# Designing an antibody Fv against a HORMA domain-containing protein

The target is a HORMA domain-containing protein from Gammaproteobacteria: MANRVIGQLRALAAKVATLFAELCEFQQRIWVVSIIKDAYTDTFIVNEGSFEVPMQWMHRKGYSAEMLARVDAMARSQVVQLEFGGQRHRLMRVK

The starting Fv, with heavy (H:) and light (L:) chains each numbered sequentially: VH: QVQLVQSGAEVKKPGSSVKVSCKASGYPFALFAISWVRQAPGQGLEYLGIIKPFLDSTNYNEKFKGRVTITADKSTSTAYMELSSLRSEDTAVYYCARARLDLENGNVSFKVWGQGTMVTVSS VL: DVVMTQSPLSLPVTLGQPASISCRSSQSLVDSDGYNELYWFQQRPGQSPRRLIYEASSRASGVPDRFSGSGSGTDFTLKISRVEAEDVGVYYCMQSVKYPPTFGQGTKLEIK

Folding the sequences together gives this model.
């Protein structure tokens, strides 16, 4: 039915508009982090907005002042690799 | 501003179920978790479980032996907690609270709480 | 589950005087990063809980500096340097090092 199809299109458009607005309003940083040790790689997301203070995850891991400065300066899409405690930390700023 | 608004009070009979809603606003719903906590009258706080809406992933306090189900509707930014096989000791105020997405255990960021929903179970 | 034990359970305090609440856990609350996953909440009469302290000693945003947390491992303390009328309520400690998060029984603070 033409009316049902039009209704489905409007619902989809509204859903897309809602998601886009939410993402545009979110101003806290998001990184994809990979921790590489020997044969293991562990990859996860750090959502800065879910923490108490800026870069709290990095502070809790014990990043040096130099490492914190490098991470703080990352632009969107930039990748940084850090050597920390015999491990490699690969960070990609995705937002 | 960030808000969690819960559904109204409920009166239930033993053996029935209750479903409490928690509507979030002012933040990207999928990027945070929602936890549920309850408080019996004159008692302390008890953790029920968590949902991570983006991952559609849940974890529950084993104490409730499969009686609790937590769900989320990303399109309405609403989380739900359903408790089945109600008993008189389930009489409590039920709270939702925002939690961090990235913790293995129940995150206790609990920076934002709903106003609470009183559920009374009586015959 | 980790058992959280608070003392005292009832704490009458004279306005303007200090108050101290103890919280002990049945096992260490130190996580793999070396942080104490111990939190303090305040619940005023008729209100939802409000977070006061995270990571044992860090004040949450908007919490007055008369509140302070200390301790490590299994023994923790919340202090209020000068009790005000608005501090009346129940205080809870909570751990999040092991699932599920568990709370102390609560300490009811009252003005004498």
């Amino acid at each position: 039915m033409a009316n049902r199809v039009i209704g489905q299109l409007r619902a989809l458009a509204a859903k897309v508009a809602t998601l886009f607005a939410e993402l545009c309003e979110f101003q806290q940083r998001i990184w994809v982090v990979s921790i590489i040790k020997d044969a293991y790689t562990d990859t996860f997301i750090v959502n800065e907005g879910s923490f108490e203070v800026p870069m709290q995850w990095m502070h809790r891991k014990g990043y040096s002042a130099e490492m914190l400065a490098r991470v703080d300066a990352m632009a969107r899409s930039q990748v940084v690799q850090l050597e920390f405690g015999g491990q490699r930390h690969r960070l990609m700023r995705v937002k | 501003q960030v808000q969690l608004v819960q559904s109204g009070a409920e009166v239930k009979k033993p053996g029935s179920s209750v479903k409490v809603s928690c509507k979030a606003s002012g933040y990207p719903f999928a990027l945070f978790a929602i936890s549920w906590v309850r408080q019996a009258p004159g008692q302390g706080l008890e953790y029920l479980g968590i949902i991570k809406p983006f991952l559609d992933s849940t974890n529950y306090n084993e104490k409730f032996k499969g009686r609790v189900t937590i769900t989320a509707d990303k399109s309405t930014s609403t989380a739900y907690m359903e408790l089945s096989s109600l008993r008189s000791e389930d009489t409590a105020v039920y709270y939702c609270a925002r939690a961090r997405l990235d913790l293995e255990n129940g995150n206790v960021s609990f920076k934002v709480w709903g106003q609470g929903t009183m559920v009374t179970v009586s015959s | 589950d980790v058992v959280m034990t608070q003392s005292p359970l009832s704490l009458p305090v004279t306005l303007g005087q200090p108050a101290s609440i103890s919280c002990r856990s049945s096992q260490s609350l130190v996580d793999s990063d070396g942080y104490n996953e111990l939190y303090w909440f305040q619940q005023r009469p008729g209100q939802s809980p409000r977070r006061l302290i995270y990571e044992a000693s860090s004040r949450a945003s908007g919490v007055p500096d008369r509140f302070s947390g200390s301790g490590s491992g299994t023994d923790f303390t919340l202090k209020i340097s000068r009790v005000e009328a608005e501090d009346v309520g129940v205080y809870y400690c909570m751990q999040s090092v092991k699932y599920p998060p568990t709370f102390g029984q609560g300490t009811k603070l009252e003005i004498k």

All structures and binding effects described here are predicted by computer, and none has been measured at the bench.

## Trial 1: H:R100H

What happens when histidine replaces this CDR-H3 arginine? The modelled interface improves, and H:R100H is kept. Arginine rests against target S50 and F51. Histidine preserves that packing and adds hydrogen bonding to S50, including its backbone, so a compact polar group may fit better. Elsewhere, H:F54 meets target L19, and L:D33 forms a salt bridge with target R60.

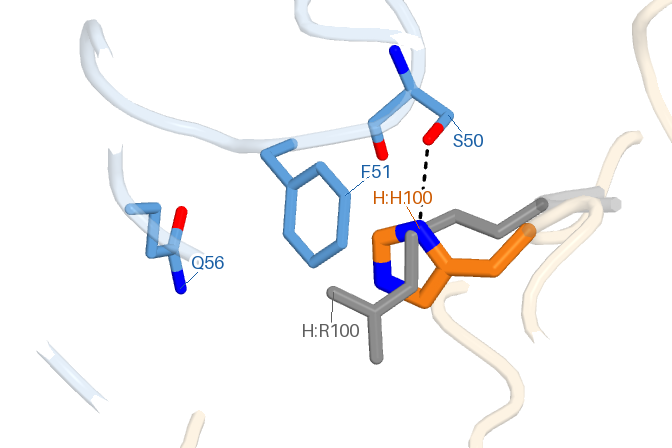
H:R100H beside target S50, F51 and Q56, with the old side chain gray, the new one orange and the target's residues blue. Each close-up shows one of several predicted models, with close polar atoms joined by dashes; the discussion ignores those that don't recur across predictions.

## Trial 2: H:H100V and H:D102N

How do valine and asparagine fare together in CDR-H3? The pair underperforms in silico and is dropped. Valine cannot reproduce histidine's side-chain hydrogen bonding to target S50, while H:D102 only grazes target F51 and W57. The variant cannot be placed reliably, however, and neither mutation can be blamed alone.

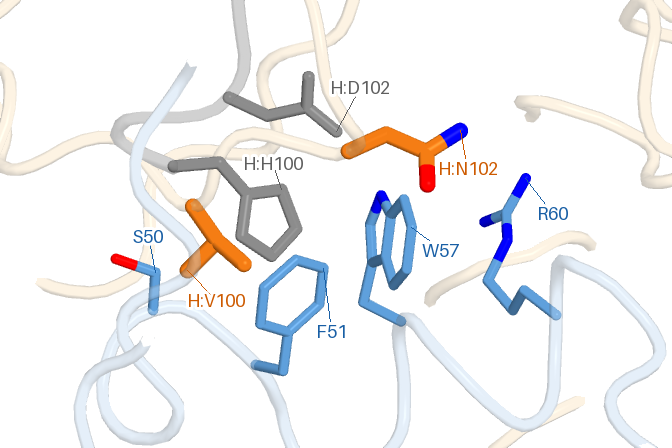
H:H100V and H:D102N with target S50, F51, W57 and R60.

## Trial 3: L:E37G

What if a CDR-L1 glutamate becomes glycine? With L:E37G the modelled interface deteriorates, so glutamate stays. The new binding geometry is uncertain, but glycine has no carboxylate to continue the salt bridge with target R60, a likely reason for the loss.

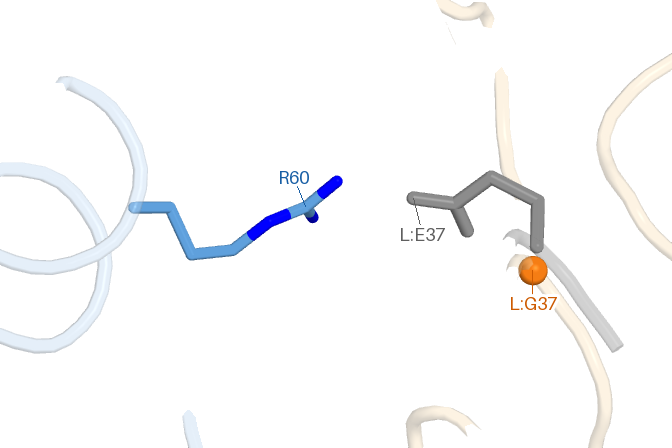
L:E37G with target R60.

## Trial 4: H:H100M

How does methionine compare with histidine in CDR-H3? H:H100M underperforms in silico and is set aside. It still lies against target S50 and F51 but loses the hydrogen bonding, suggesting that packing alone is not enough here. H:Y27 gains contact with target F26, while H:L31 and H:F54 part from target L19 and K15, respectively.

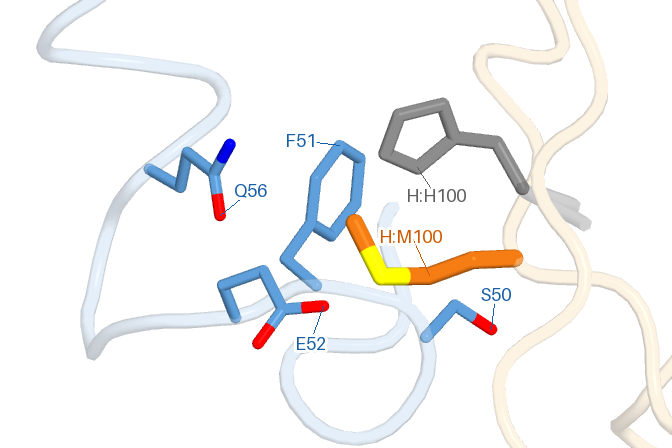
H:H100M with target S50, F51, E52 and Q56.

## Trial 5: H:F29N and L:Y54V

What follows from replacing aromatic rings in both CDR-H1 and the light framework? The modelled interface deteriorates sharply, and both mutations are discarded. Beforehand, H:F29 brushes target E22 and L:Y54 leans against target E52. Afterwards no dependable arrangement emerges, and the two effects cannot be separated.

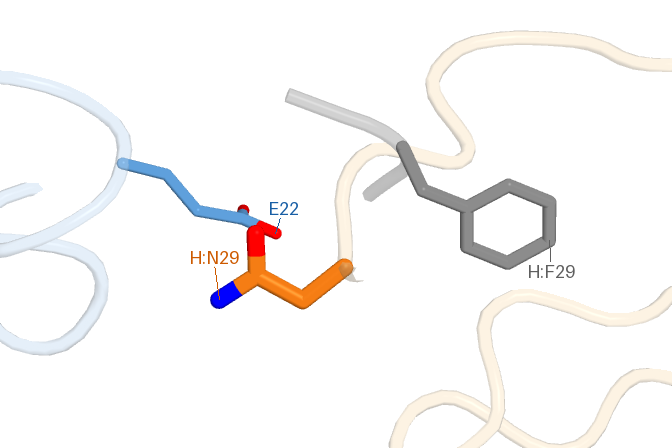
H:F29N near target E22, with the variant laid onto the earlier design's pose.

## Trial 6: H:F29H

And if that CDR-H1 phenylalanine alone changes, this time to histidine? H:F29H greatly underperforms in silico, so phenylalanine remains. The variant has no trustworthy placement, and the faint original contact with target E22 hardly explains that. Both substitutions tried here are polar, so perhaps the hydrophobic ring supports the loop's own shape.

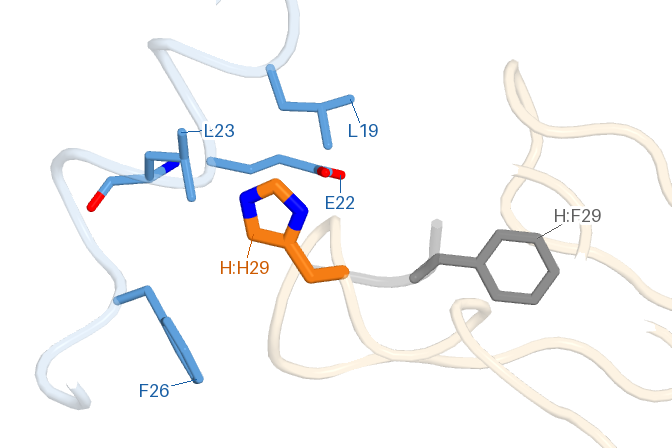
H:F29H laid onto the earlier design's pose, with target L19, E22, L23 and F26.

## Trial 7: L:A60R

What does arginine do in place of this CDR-L2 alanine? The modelled interface deteriorates, and L:A60R is left behind. Like alanine, arginine only skims target E52, forming no salt bridge despite its opposite charge. H:L103 gains packing against target F44, so the contacts leave the decline unexplained.

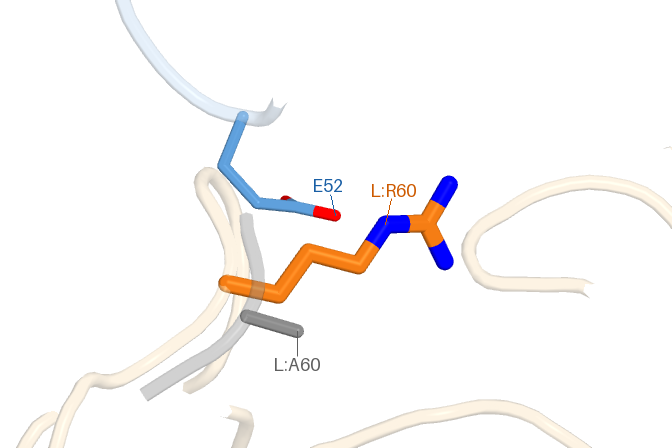
L:A60R with target E52.

## Trial 8: H:L103E

What comes of trading a CDR-H3 leucine for glutamate? H:L103E outperforms the best design so far in silico and is carried forward. Leucine has no consistent partner, and glutamate only brushes target F44 and I45, but the binder shifts. Neighbouring H:E104 now rests against target W57 and hydrogen bonds to it, while H:L31 exchanges target L19 for I30. H:F32 leaves target S50, and H:F54 leaves target L12. The benefit probably comes from this rearrangement.

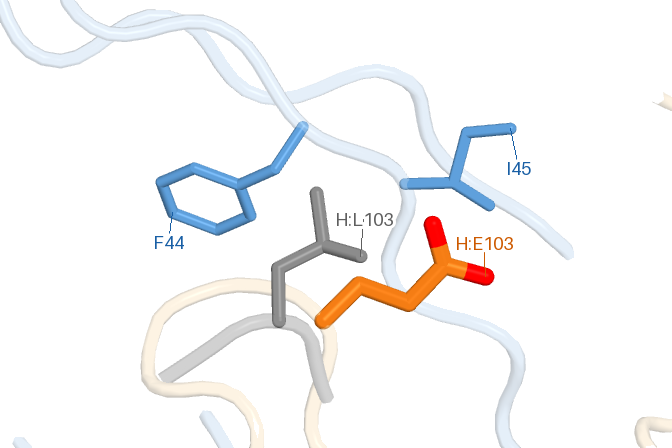
H:L103E with target F44 and I45.

## Trial 9: H:D102N

How does this CDR-H3 change from acid to amide behave on its own? The modelled interface improves, and H:D102N joins the design. Both residues lie against target F51, whose nonpolar ring may prefer a neutral neighbour. The salt bridge from L:D33 to target R60 also reappears. This casts suspicion on valine in trial 2, although the background has since changed.

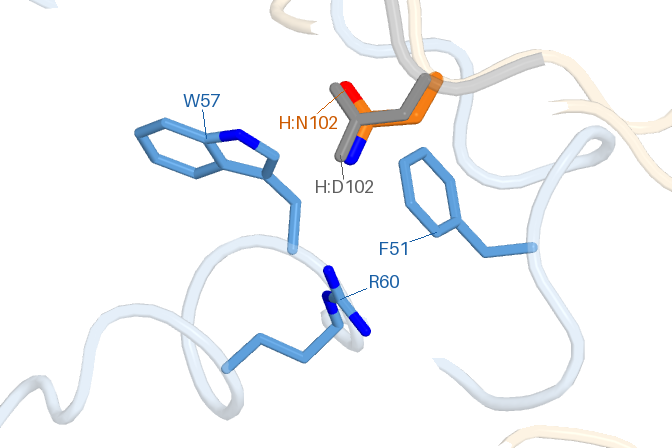
H:D102N with target F51, W57 and R60.

## Trial 10: H:Y27W

Does a larger aromatic ring in CDR-H1 make a difference? H:Y27W performs about the same in silico, so tyrosine stays. Tyrosine contacts target F26, whereas tryptophan finds no lasting partner. H:P28 and H:L31 reach target L23, and H:F32 trades target N47 for F26, which may compensate.

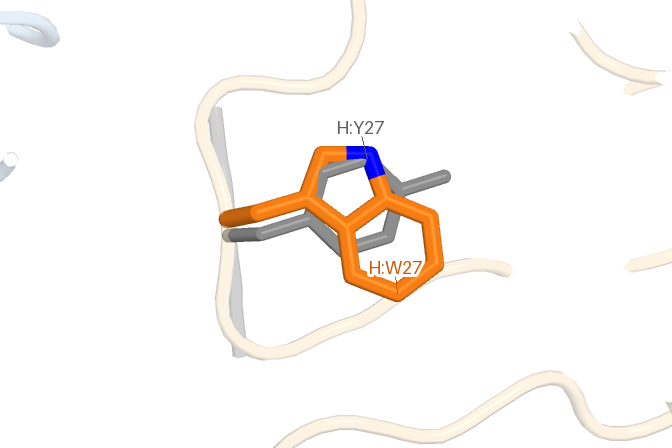
H:Y27W, with the old binder laid onto the new pose and no target residue close enough to draw.

## Trial 11: L:D31N

What about turning an acid into an amide in CDR-L1? Under L:D31N the modelled interface deteriorates severely, and aspartate is retained. Its salt bridge with target R60 dwindles to a glancing contact, and new packing between L:R51 and target E52 does not make up for it. Since the two side chains are nearly the same shape, charge is probably what matters.

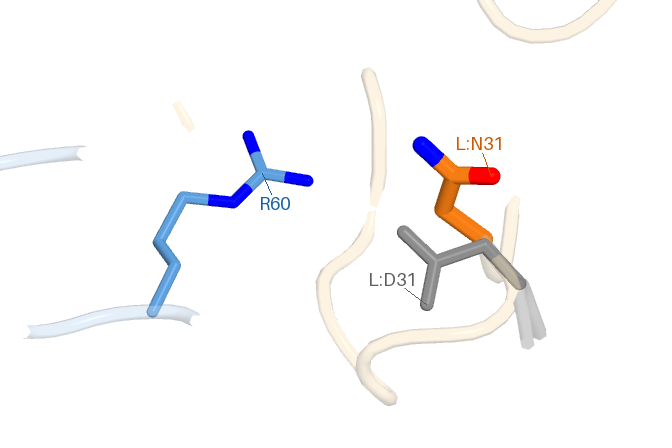
L:D31N with target R60.

## Trial 12: H:Y27M

How does flexible methionine fare in place of the CDR-H1 tyrosine? H:Y27M underperforms by a wide margin in silico and is dropped. The position loses target F26 and the binder shifts: H:A30 meets target L19, H:L31 meets target F20, and H:F32 leaves target N47. Tryptophan also gives up the F26 contact without a clear penalty, so an aromatic ring may matter more for positioning the loop.

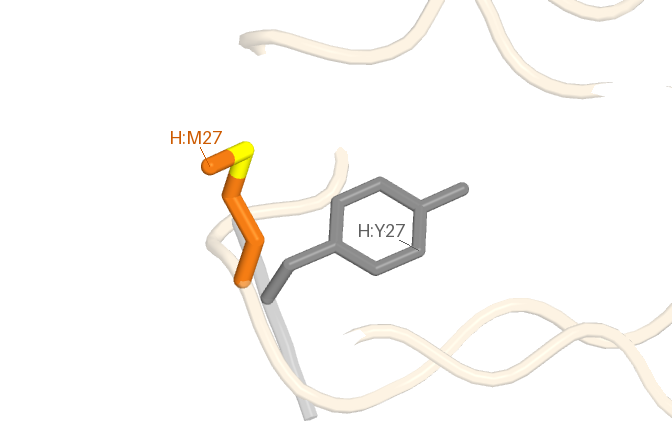
H:Y27M, with the old binder laid onto the new pose and no target residue near enough to show.

## Trial 13: H:E104M

What happens if methionine replaces this CDR-H3 glutamate? The modelled interface deteriorates greatly, so H:E104 stays. Glutamate sits close to the like charge of target D42, yet it contacts target F44 and W57, hydrogen bonds to W57 and forms a salt bridge with K61. Methionine keeps only the W57 packing, suggesting that the polar bonds outweigh any repulsion.

The binder also moves. H:F32 gains target S50, and H:F54 and H:L101 reach target I45, but H:Y27 loses target F26 and L:D33 loses its bridge to target R60.

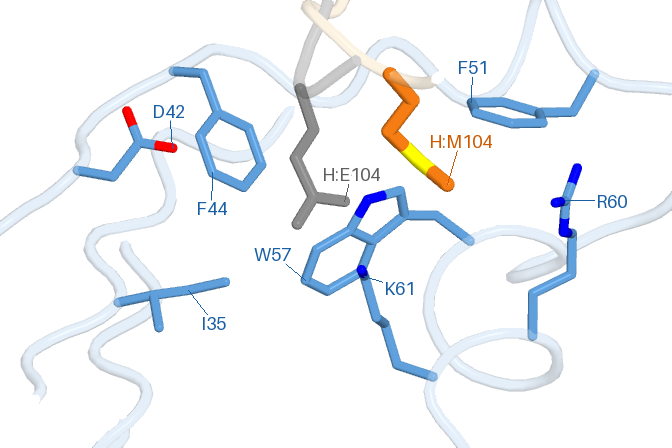
H:E104M with target residues including D42, F44, W57 and K61.

## Trial 14: H:H100D and L:Y35F

What do aspartate in CDR-H3 and phenylalanine in CDR-L1 do together? They outperform the best design so far in silico, and both are kept. Aspartate stays against target S50 without histidine's hydrogen bond to its backbone, and phenylalanine lies against target R60 just as tyrosine does. H:Y27 loses target F26, while H:K111 gains hydrogen bonds to the backbone of target G49 and F51. The new acid may help position that lysine, but neither mutation is tested alone.

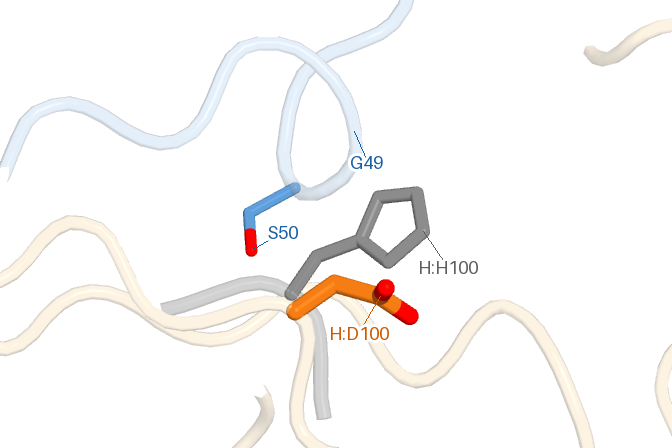
H:H100D with target G49 and S50, the old binder laid onto the new pose.

## Trial 15: H:D100K

What if the charge at this CDR-H3 position is reversed? H:D100K underperforms heavily in silico, and aspartate remains. Lysine keeps the contact with target S50, adds packing against F51 and hydrogen bonds to the backbone of G49 and F51. But H:K111 loses those same bonds. The lysines appear to compete for one site, so a residue can gain contacts at the design's expense.

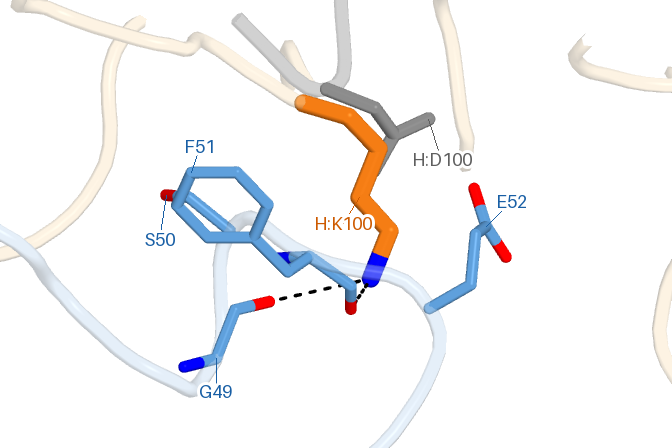
H:D100K with target G49, S50, F51 and E52.

## Trial 16: H:P28D

How does CDR-H1 respond when proline becomes aspartate? The modelled interface holds about level, and H:P28D is not adopted. Proline rests against target F26, while aspartate makes no persistent contact, suggesting that this packing is dispensable.

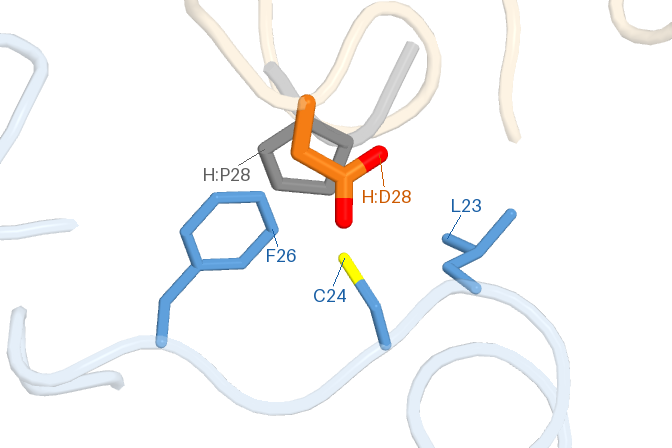
H:P28D with target L23, C24 and F26.

## Trial 17: H:D100Y and H:E104V

What results when tyrosine and valine replace two CDR-H3 acids? The modelled interface deteriorates steeply, and neither is kept. Valine cannot supply glutamate's polar bonds to target W57 and K61, and tyrosine may be too bulky for aspartate's place beside target S50. With two mutations and no reliable model of the complex, both explanations are tentative.

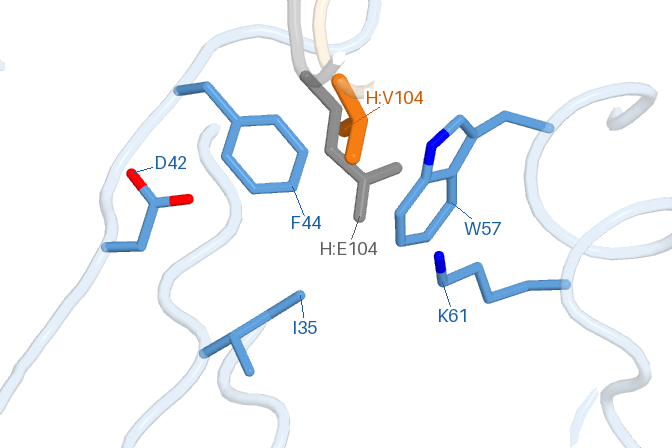
H:E104V with target I35, D42, F44, W57 and K61.

## The design with H:R100D, H:D102N, H:L103E and L:Y35F

The overall best comes from trial 14. It far outperforms the starting Fv in silico, and its interface is predicted with confidence.

Its sequence is: VH: QVQLVQSGAEVKKPGSSVKVSCKASGYPFALFAISWVRQAPGQGLEYLGIIKPFLDSTNYNEKFKGRVTITADKSTSTAYMELSSLRSEDTAVYYCARADLNEENGNVSFKVWGQGTMVTVSS VL: DVVMTQSPLSLPVTLGQPASISCRSSQSLVDSDGFNELYWFQQRPGQSPRRLIYEASSRASGVPDRFSGSGSGTDFTLKISRVEAEDVGVYYCMQSVKYPPTFGQGTKLEIK

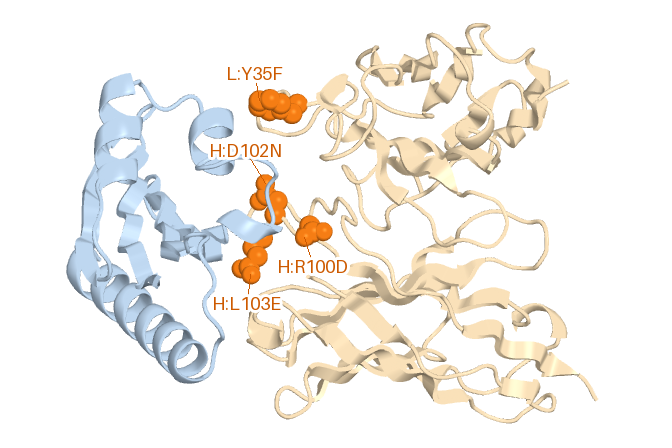
The whole final complex, with the target pale blue, the binder pale orange and side chains that differ from the start as orange spheres.

So what does this target want from a binder? The predictions favor acidic side chains around target R60 and K61. L:D31, L:D33, L:E37 and L:E55 pair with R60, with the ring of L:F35 alongside, while L:D33 and H:E104 pair with K61. H:E104 also engages target F44 and W57. From the framework, L:R51 and L:Y54 meet target E52, though neither is tested alone.

Near target G49, S50 and F51, the models favor a compact polar residue at H:100, neutral asparagine at H:102, and room for H:K111 to reach the target backbone, which H:R98 also contacts. Glutamate is preferred to leucine at H:103, apparently for indirect reasons. In CDR-H1, H:L31 and H:F32 cover target I30, N47 and G49, and the predictions favor an aromatic residue at H:27 and phenylalanine at H:29 despite their scant direct contact.

For predicted binding, the changes to avoid are removing the acids at L:31, L:37 or H:104, placing a long cationic or hydrophobic side chain at H:100, putting arginine at L:60, and introducing methionine at H:27 or a polar residue at H:29.